# Side-chain swaps in a nanobody designed against a DUF6894 protein

The target is a DUF6894 domain-containing protein from Bradyrhizobium.

Target sequence: MPKFYFNICSGDRLNDRDELGQELPDRRAAWEVATRYAGDCLRDLDGDLQPDDDWRLEVQTEDGARVLQISIRASLG

Starting nanobody, numbered sequentially along the chain: QLQLVESGGGLVQAGGSMRLSCAASRNLRKTSMGWHRQAPGKQRELVAKILFRISQLADSVKGRFTISRDNTKNTVYLQMNSLKVEDTAVYYCAANPQKYGEIYWGQGTQVTVSS

Structure prediction before any mutation:
Amino acid sequence: MPKFYFNICSGDRLNDRDELGQELPDRRAAWEVATRYAGDCLRDLDGDLQPDDDWRLEVQTEDGARVLQISIRASLG
Amino acid sequence: QLQLVESGGGLVQAGGSMRLSCAASRNLRKTSMGWHRQAPGKQRELVAKILFRISQLADSVKGRFTISRDNTKNTVYLQMNSLKVEDTAVYYCAANPQKYGEIYWGQGTQVTVSS
């Protein structure tokens, strides 16, 4: 099964690289995991997502190719 | 400035269970924390990692180990079940608060699994 790596970045301060990866059957499975991870992260941030920061979840394959990205950006009204 | 203190290691028979604890000197709820292990003569390897409620386990321990976090105690746990002799190693707690790429390590706790 292909291995997918789920990296989390926010601004220039958070860079959590996924060193273990997760074996998943295809890109659709990786997308389902990615959306679940992003939702969990957003809930757990508890207001630490700063205005104008760019929070990203980036999924890569073993060869380093980026296959999908979820970006969350907050702005003041 | 960040201190990590492991506890819970020791001697256990194969098939047994053991729980390791890692107490942090400050709140690391939004920081990646994990457990590495190093057997004699081998490279240190990542065993388990937790960020928020997202946990990841090395293939060699999936189904047997669980990582969890108690944020009220600033403590991360590694529950080890169905232990094997090949799990024998020094287990290190690690935290990556992400600032400037620095990884903080505990001093390690020995886990010995006897047959």

All structures and binding effects described here are computational predictions, and none has been measured.

## Round 1: p.Arg53Gly

The CDR2 swap p.Arg53Gly scores below the starting design, which serves as the reference until a variant surpasses it. Binder Arg53 lies against target Asp40 and forms a salt bridge with Asp44 on the same helix, despite the nearby positive charge of target Arg43. The glycine variant cannot be placed confidently on the target. Losing the side chain and loosening the loop could both contribute.

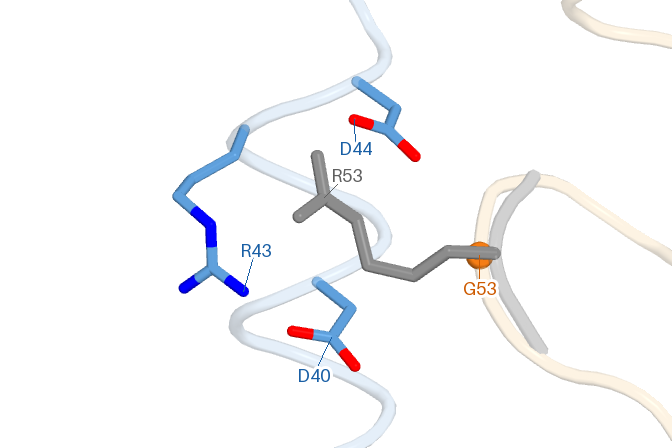
The p.Arg53Gly site, with the old side chain in gray, the new residue in orange and target Asp40, Arg43 and Asp44 in blue. The close-ups each come from a single predicted structure, whose polar contacts are dashed; a bond that most other predictions lack is treated as absent in the text.

## Round 2: p.Arg29Lys and p.Phe52Lys

Together, p.Arg29Lys in CDR1 and p.Phe52Lys in CDR2 score below the reference. Binder Arg29 pairs with target Asp46 and hydrogen-bonds to the backbone of Asp44, while binder Phe52 rests on target Cys41 and Asp44. Lysines might seem suited to this acidic patch, yet no reliable binding mode emerges, and the effects of the two swaps cannot be separated.

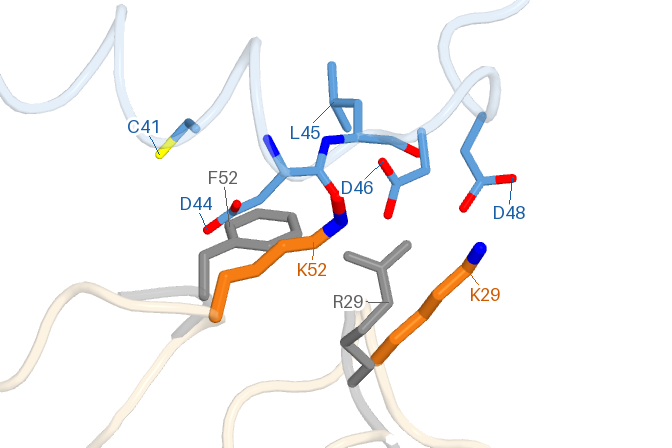
The swaps p.Phe52Lys and p.Arg29Lys, with target Cys41, Asp44, Leu45, Asp46 and Asp48.

## Round 3: p.Arg53Asn

With p.Arg53Asn, the design scores below the reference. Its placement is uncertain, so the fate of the contacts with target Asp40 and Asp44 is unknown. Asparagine lacks glycine's unusual flexibility, which suggests that the shared problem is the loss of arginine's reach or charge beside an acidic helix.

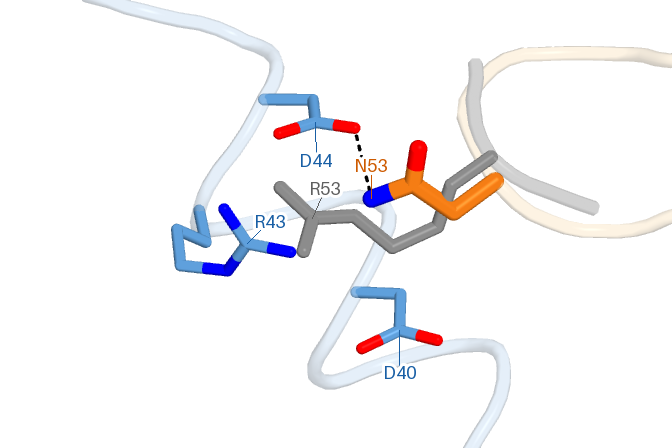
The p.Arg53Asn swap beside target Asp40, Arg43 and Asp44.

## Round 4: p.Leu51Phe

The CDR2 variant p.Leu51Phe scores below the reference. Binder Leu51 sits against Asp16 on a target strand, whereas the phenylalanine variant yields no trustworthy complex. Both side chains are hydrophobic, so the broad, rigid ring may simply be the less suitable shape.

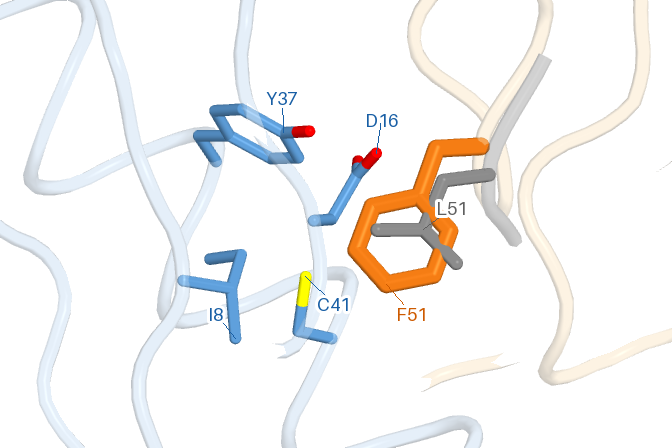
The p.Leu51Phe swap among target Ile8, Asp16, Tyr37 and Cys41.

## Round 5: p.Lys49Tyr and p.Leu51Lys

Combining p.Lys49Tyr and p.Leu51Lys in CDR2 gives a design that scores below the reference. Binder Lys49 forms a salt bridge with target Asp16 and a hydrogen bond to the backbone of target Arg17. Tyrosine removes that charge, and a lysine in place of binder Leu51 apparently does not compensate. With two changes and no dependable model of the complex, this reading is tentative.

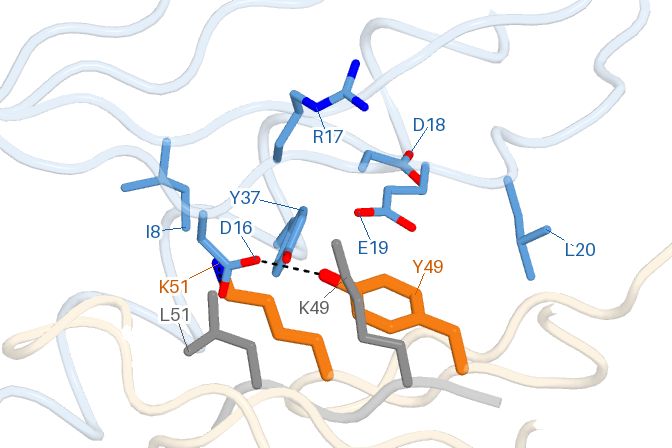
The swaps p.Lys49Tyr and p.Leu51Lys, with target Ile8, Asp16 through Leu20, and Tyr37.

## Round 6: p.Leu51Arg and p.Lys99Asp

The pair p.Leu51Arg and p.Lys99Asp scores about level with the reference and is not carried forward. Where leucine only rested on target Asp16, binder Arg51 forms salt bridges with Asp16 and Asp18 and hydrogen-bonds to target Tyr37 and the backbones of Phe6 and Asp16. Binder position 99, in CDR3, only grazes target Arg13 before and after.

The nanobody also shifts, bringing its Lys49 to target Glu19 and its Gln56 to target Leu20 and Gly21. These extra contacts bring no net predicted gain. The cost of stripping water from charged groups may offset them, or p.Lys99Asp may cancel a benefit.

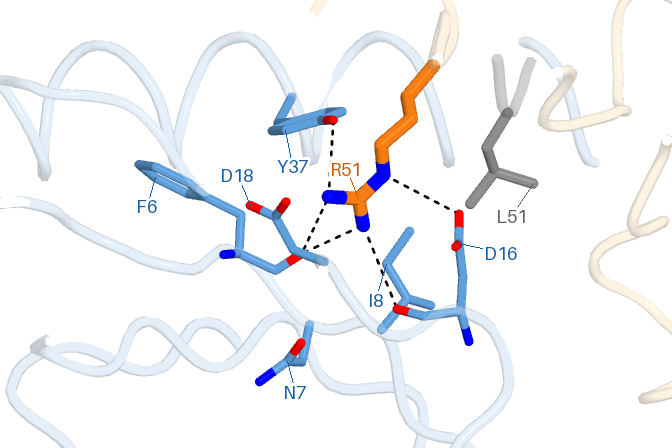
The p.Leu51Arg swap with target Phe6, Asn7, Ile8, Asp16, Asp18 and Tyr37.

## Round 7: p.Phe52Ser and p.Gln56Ser

The CDR2 swaps p.Phe52Ser and p.Gln56Ser score far above the reference, and both are carried forward. Binder Ser52 hydrogen-bonds to target Asp44, replacing the ring that lay against Cys41 and Asp44. Binder Ser56 gives up glutamine's hydrogen bond to target Asp18 and settles against Leu20.

As the nanobody repositions, its Arg29 and Lys30 pack against target Asp44 and its Lys49 gains a salt bridge with target Glu19. Binder Arg53 loses its salt bridge with target Asp44, and binder Lys30 its packing against target Asp48. Smaller side chains may let the loops seat more comfortably, although neither serine can be credited alone.

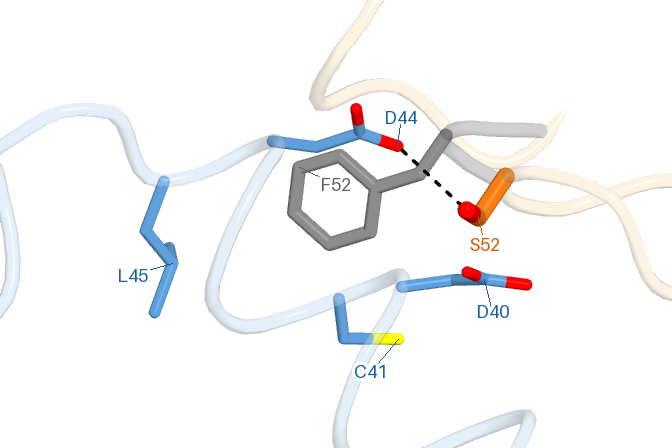
The p.Phe52Ser swap facing target Asp40, Cys41, Asp44 and Leu45.

## Round 8: p.Arg29Ile

On the new reference, p.Arg29Ile gives a design that scores below it. Binder Ile29 still lies against target Asp44 but cannot reproduce arginine's salt bridge with Asp46. Because packing survives, the lost charge pair is the likeliest explanation.

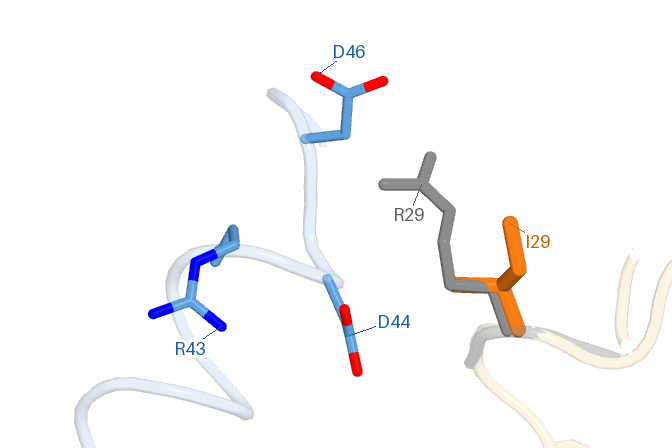
The p.Arg29Ile swap near target Arg43, Asp44 and Asp46.

## Round 9: p.Ser55Asp and p.Gln98Asn

A design carrying p.Ser55Asp in CDR2 and p.Gln98Asn in CDR3 scores far below the reference. Binder position 55 keeps its backbone hydrogen bond to target Gln22. Binder Gln98 rests on target Asn15 and bonds through its backbone to Arg13, whereas the shorter Asn98 only brushes Asn15. Binder Asn96 also loses its hydrogen bond to the target Asn15 backbone.

A new salt bridge from binder Arg29 to target Asp44 and packing of binder Tyr100 against target Arg13 do not compensate. A looser hold by CDR3 on the target strand is a plausible cause, as is added negative charge near an acidic surface.

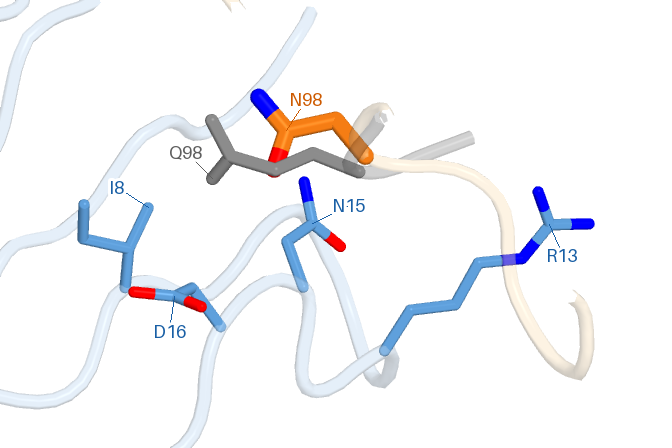
The p.Gln98Asn swap with target Ile8, Arg13, Asn15 and Asp16.

## Round 10: p.Ile54Leu

The single CDR2 swap p.Ile54Leu scores far above the reference and is kept alongside the two serines. Binder Ile54 contacts only target Tyr37, while Leu54 reaches Phe6 and Gln22 as well. The two residues are isomers, so the gain probably comes from shape: leucine branches farther from the backbone and appears to fit better where a target strand, loop and helix meet.

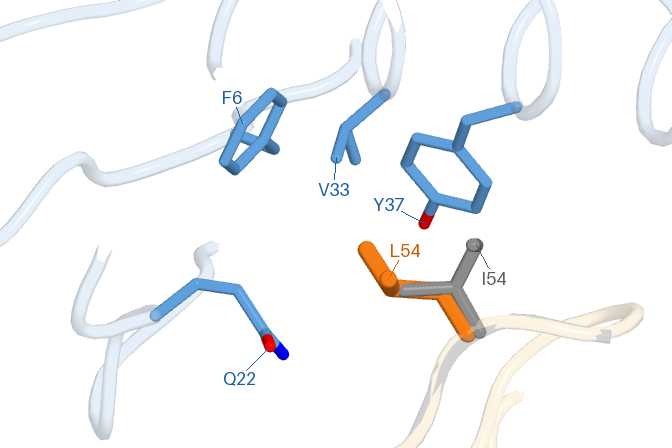
The p.Ile54Leu swap among target Phe6, Gln22, Val33 and Tyr37.

## Round 11: p.Lys30Ile and p.Lys49Trp

With p.Lys30Ile in CDR1 and p.Lys49Trp in CDR2, the design scores far below the updated reference. Binder Lys30 pairs with target Asp48, lies along Asp44 and Leu45, and hydrogen-bonds to the Leu45 backbone. Binder Lys49 bridges target Asp16 and Glu19 and bonds to the Arg17 backbone. The variant has no convincing bound arrangement, plausibly because uncharged side chains cannot anchor it at either acidic patch.

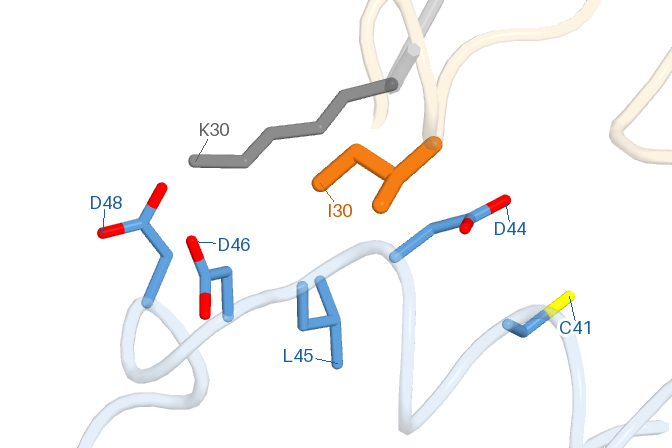
The p.Lys30Ile swap with target Cys41, Asp44, Leu45, Asp46 and Asp48.

## Round 12: p.Arg29Tyr and p.Lys49Trp

The aromatic pair p.Arg29Tyr and p.Lys49Trp scores far below the reference. Binder Tyr29 hardly reaches target Asp44, and the salt bridge with Asp46 disappears. Binder Trp49 leans on target Asp18 but replaces none of lysine's bonds to Asp16, Arg17 and Glu19. Binder Leu46, Leu54 and Asn96 also lose contacts with target Glu19, Gln22 and Asn15, respectively. Aromatic bulk seems a poor substitute for complementary charge, though each swap's share is unknown.

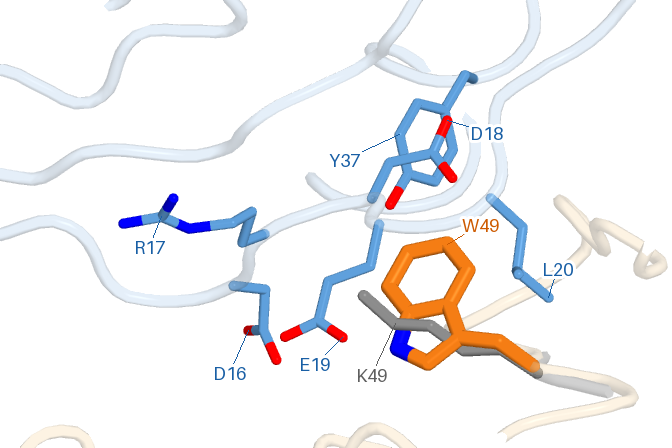
The p.Lys49Trp swap beside target Asp16 through Leu20, and Tyr37.

## Round 13: p.Ser55Thr and p.Ser56Val

The adjacent swaps p.Ser55Thr and p.Ser56Val score below the reference. In the reference, both binder serines hydrogen-bond to target Gln22, Ser55 through its backbone. Binder Thr55 makes only glancing contact there, and Val56 packs against target Leu20 and Gln22 without a hydrogen bond. Binder Leu54 also parts from target Gln22, and framework Lys62 loses its salt bridge with target Glu23. Branching close to the backbone may disturb this closely fitted stretch of CDR2.

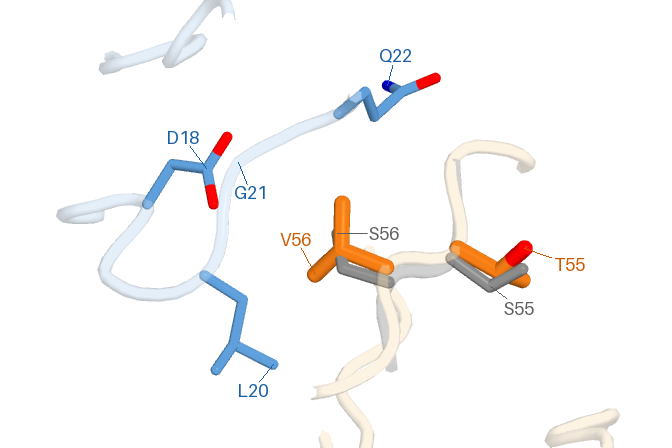
The swaps p.Ser56Val and p.Ser55Thr, with target Asp18, Leu20, Gly21 and Gln22.

## Round 14: p.Leu54Ile and p.Leu57Phe

Introduced together, p.Leu54Ile and p.Leu57Phe score below the reference. Binder Ile54 retains target Tyr37 but loses Phe6 and Gln22, while binder position 57 stays at the fringe of target Leu20. Binder Ser56 loses its hydrogen bond to target Gln22, and binder Arg53 trades packing against target Asp40 for a salt bridge. Given round 10, the return to isoleucine is the more likely cause.

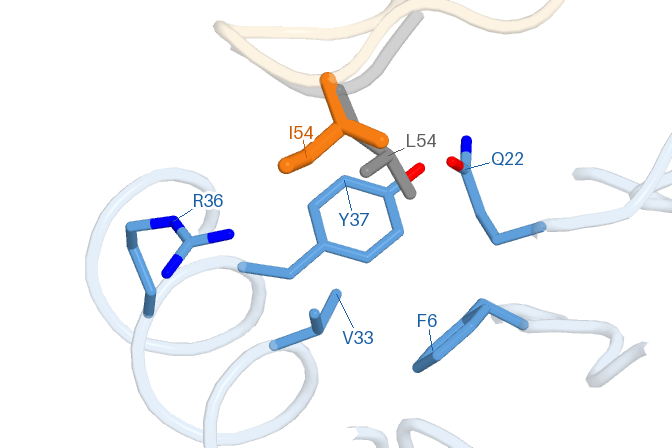
The p.Leu54Ile swap with target Phe6, Gln22, Val33, Arg36 and Tyr37.

## Round 15: p.Ser52His and p.Lys99Asp

The variant with p.Ser52His and p.Lys99Asp scores below the reference. Binder His52 preserves the hydrogen bond to target Asp44 and adds packing against Tyr37, Cys41 and Asp44. In CDR3, Asp99 loses lysine's faint contact with target Asp48, and binder Asn96 and Gln98 lose their hydrogen bond and packing at target Asn15. The ring may crowd the helix, or the charge reversal may unsettle CDR3.

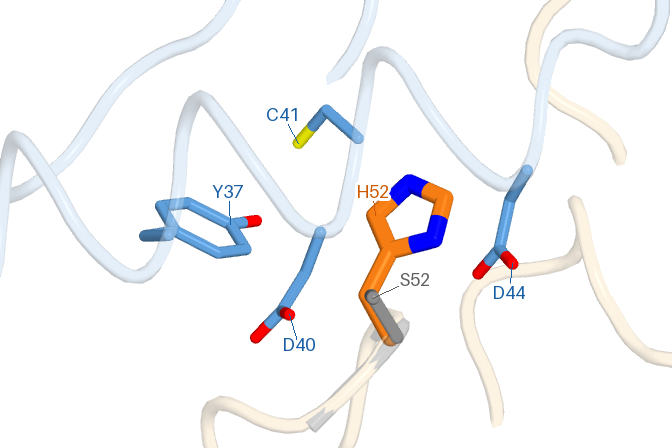
The p.Ser52His swap facing target Tyr37, Asp40, Cys41 and Asp44.

## Round 16: p.Leu54Ile and p.Lys99Asp

When p.Leu54Ile accompanies p.Lys99Asp, the design scores far below the reference. Binder Ile54 again keeps only target Tyr37, losing Phe6 and Gln22. Binder Asp99 has no lasting contact, where lysine skimmed target Arg13 and Asp48. The larger drop than in round 14 hints that negative charge adds a longer-range penalty against this acidic target, but p.Lys99Asp is not tested alone.

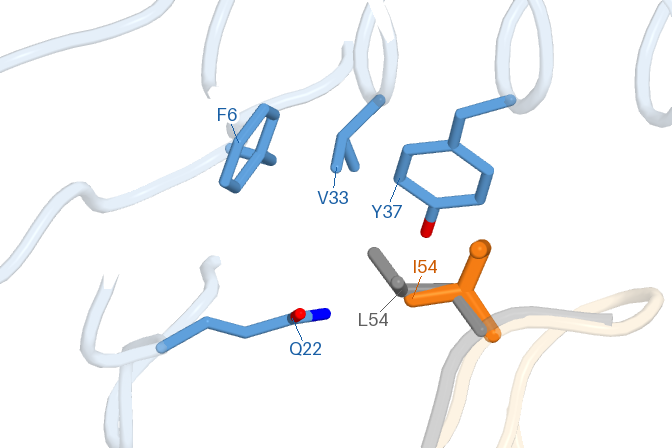
The p.Leu54Ile swap among target Phe6, Gln22, Val33 and Tyr37.

## Round 17: p.Pro97His

In CDR3, p.Pro97His scores below the reference. Binder Pro97 has no persistent target contact, and His97 only brushes target Asn15. Binder Gln98 exchanges its packing against target Asn15 for a backbone hydrogen bond to it and packing against Leu45, while binder Lys99 gains a hydrogen bond to the target Asp48 backbone. These contacts do not explain the decline; proline may help by restraining the loop.

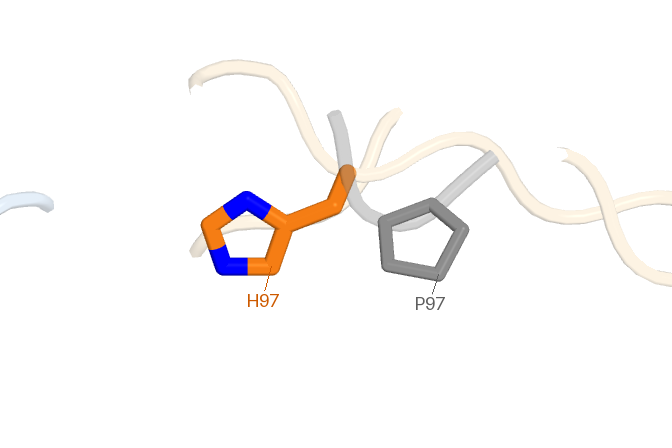
The p.Pro97His swap, with no target residue near enough to be drawn.

## The best design and what the predictions favor

The best design is the reference set in round 10. It carries p.Phe52Ser, p.Ile54Leu and p.Gln56Ser, scores far above the starting nanobody and has a confidently predicted interface.

Final sequence: QLQLVESGGGLVQAGGSMRLSCAASRNLRKTSMGWHRQAPGKQRELVAKILSRLSSLADSVKGRFTISRDNTKNTVYLQMNSLKVEDTAVYYCAANPQKYGEIYWGQGTQVTVSS

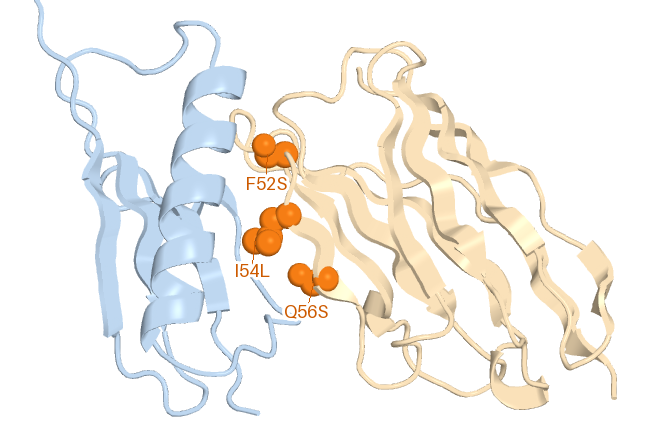
The whole final complex, with the target in pale blue, the binder in pale orange and side chains that differ from the start as orange spheres.

The predictions favor long, positively charged binder side chains opposite the target's acidic patches: Arg29 at Asp46, Lys30 at Asp48, Lys49 at Asp16 and Glu19, and Arg53 at Asp40. Single swaps support the two arginines, whereas the evidence for the lysines comes from paired swaps.

In CDR2, they favor leucine at position 54, against target Phe6, Gln22 and Tyr37, and leucine over phenylalanine at position 51. Small polar serines are preferred at binder positions 52, 55 and 56, where they hydrogen-bond to target Asp44 or Gln22, though none is tested in isolation. In CDR3, the preferred arrangement keeps Pro97, with its neighbors Asn96 and Gln98 against target Asn15.

The predictions disfavor designs that neutralize the charged anchors, place β-branched residues at binder positions 54 to 56, or introduce aspartate at 55 or 99 in most of the combinations tried. Additional contacts alone do not ensure better predicted binding, which appears to depend on matching the target's charge while keeping CDR2 compact and closely fitted.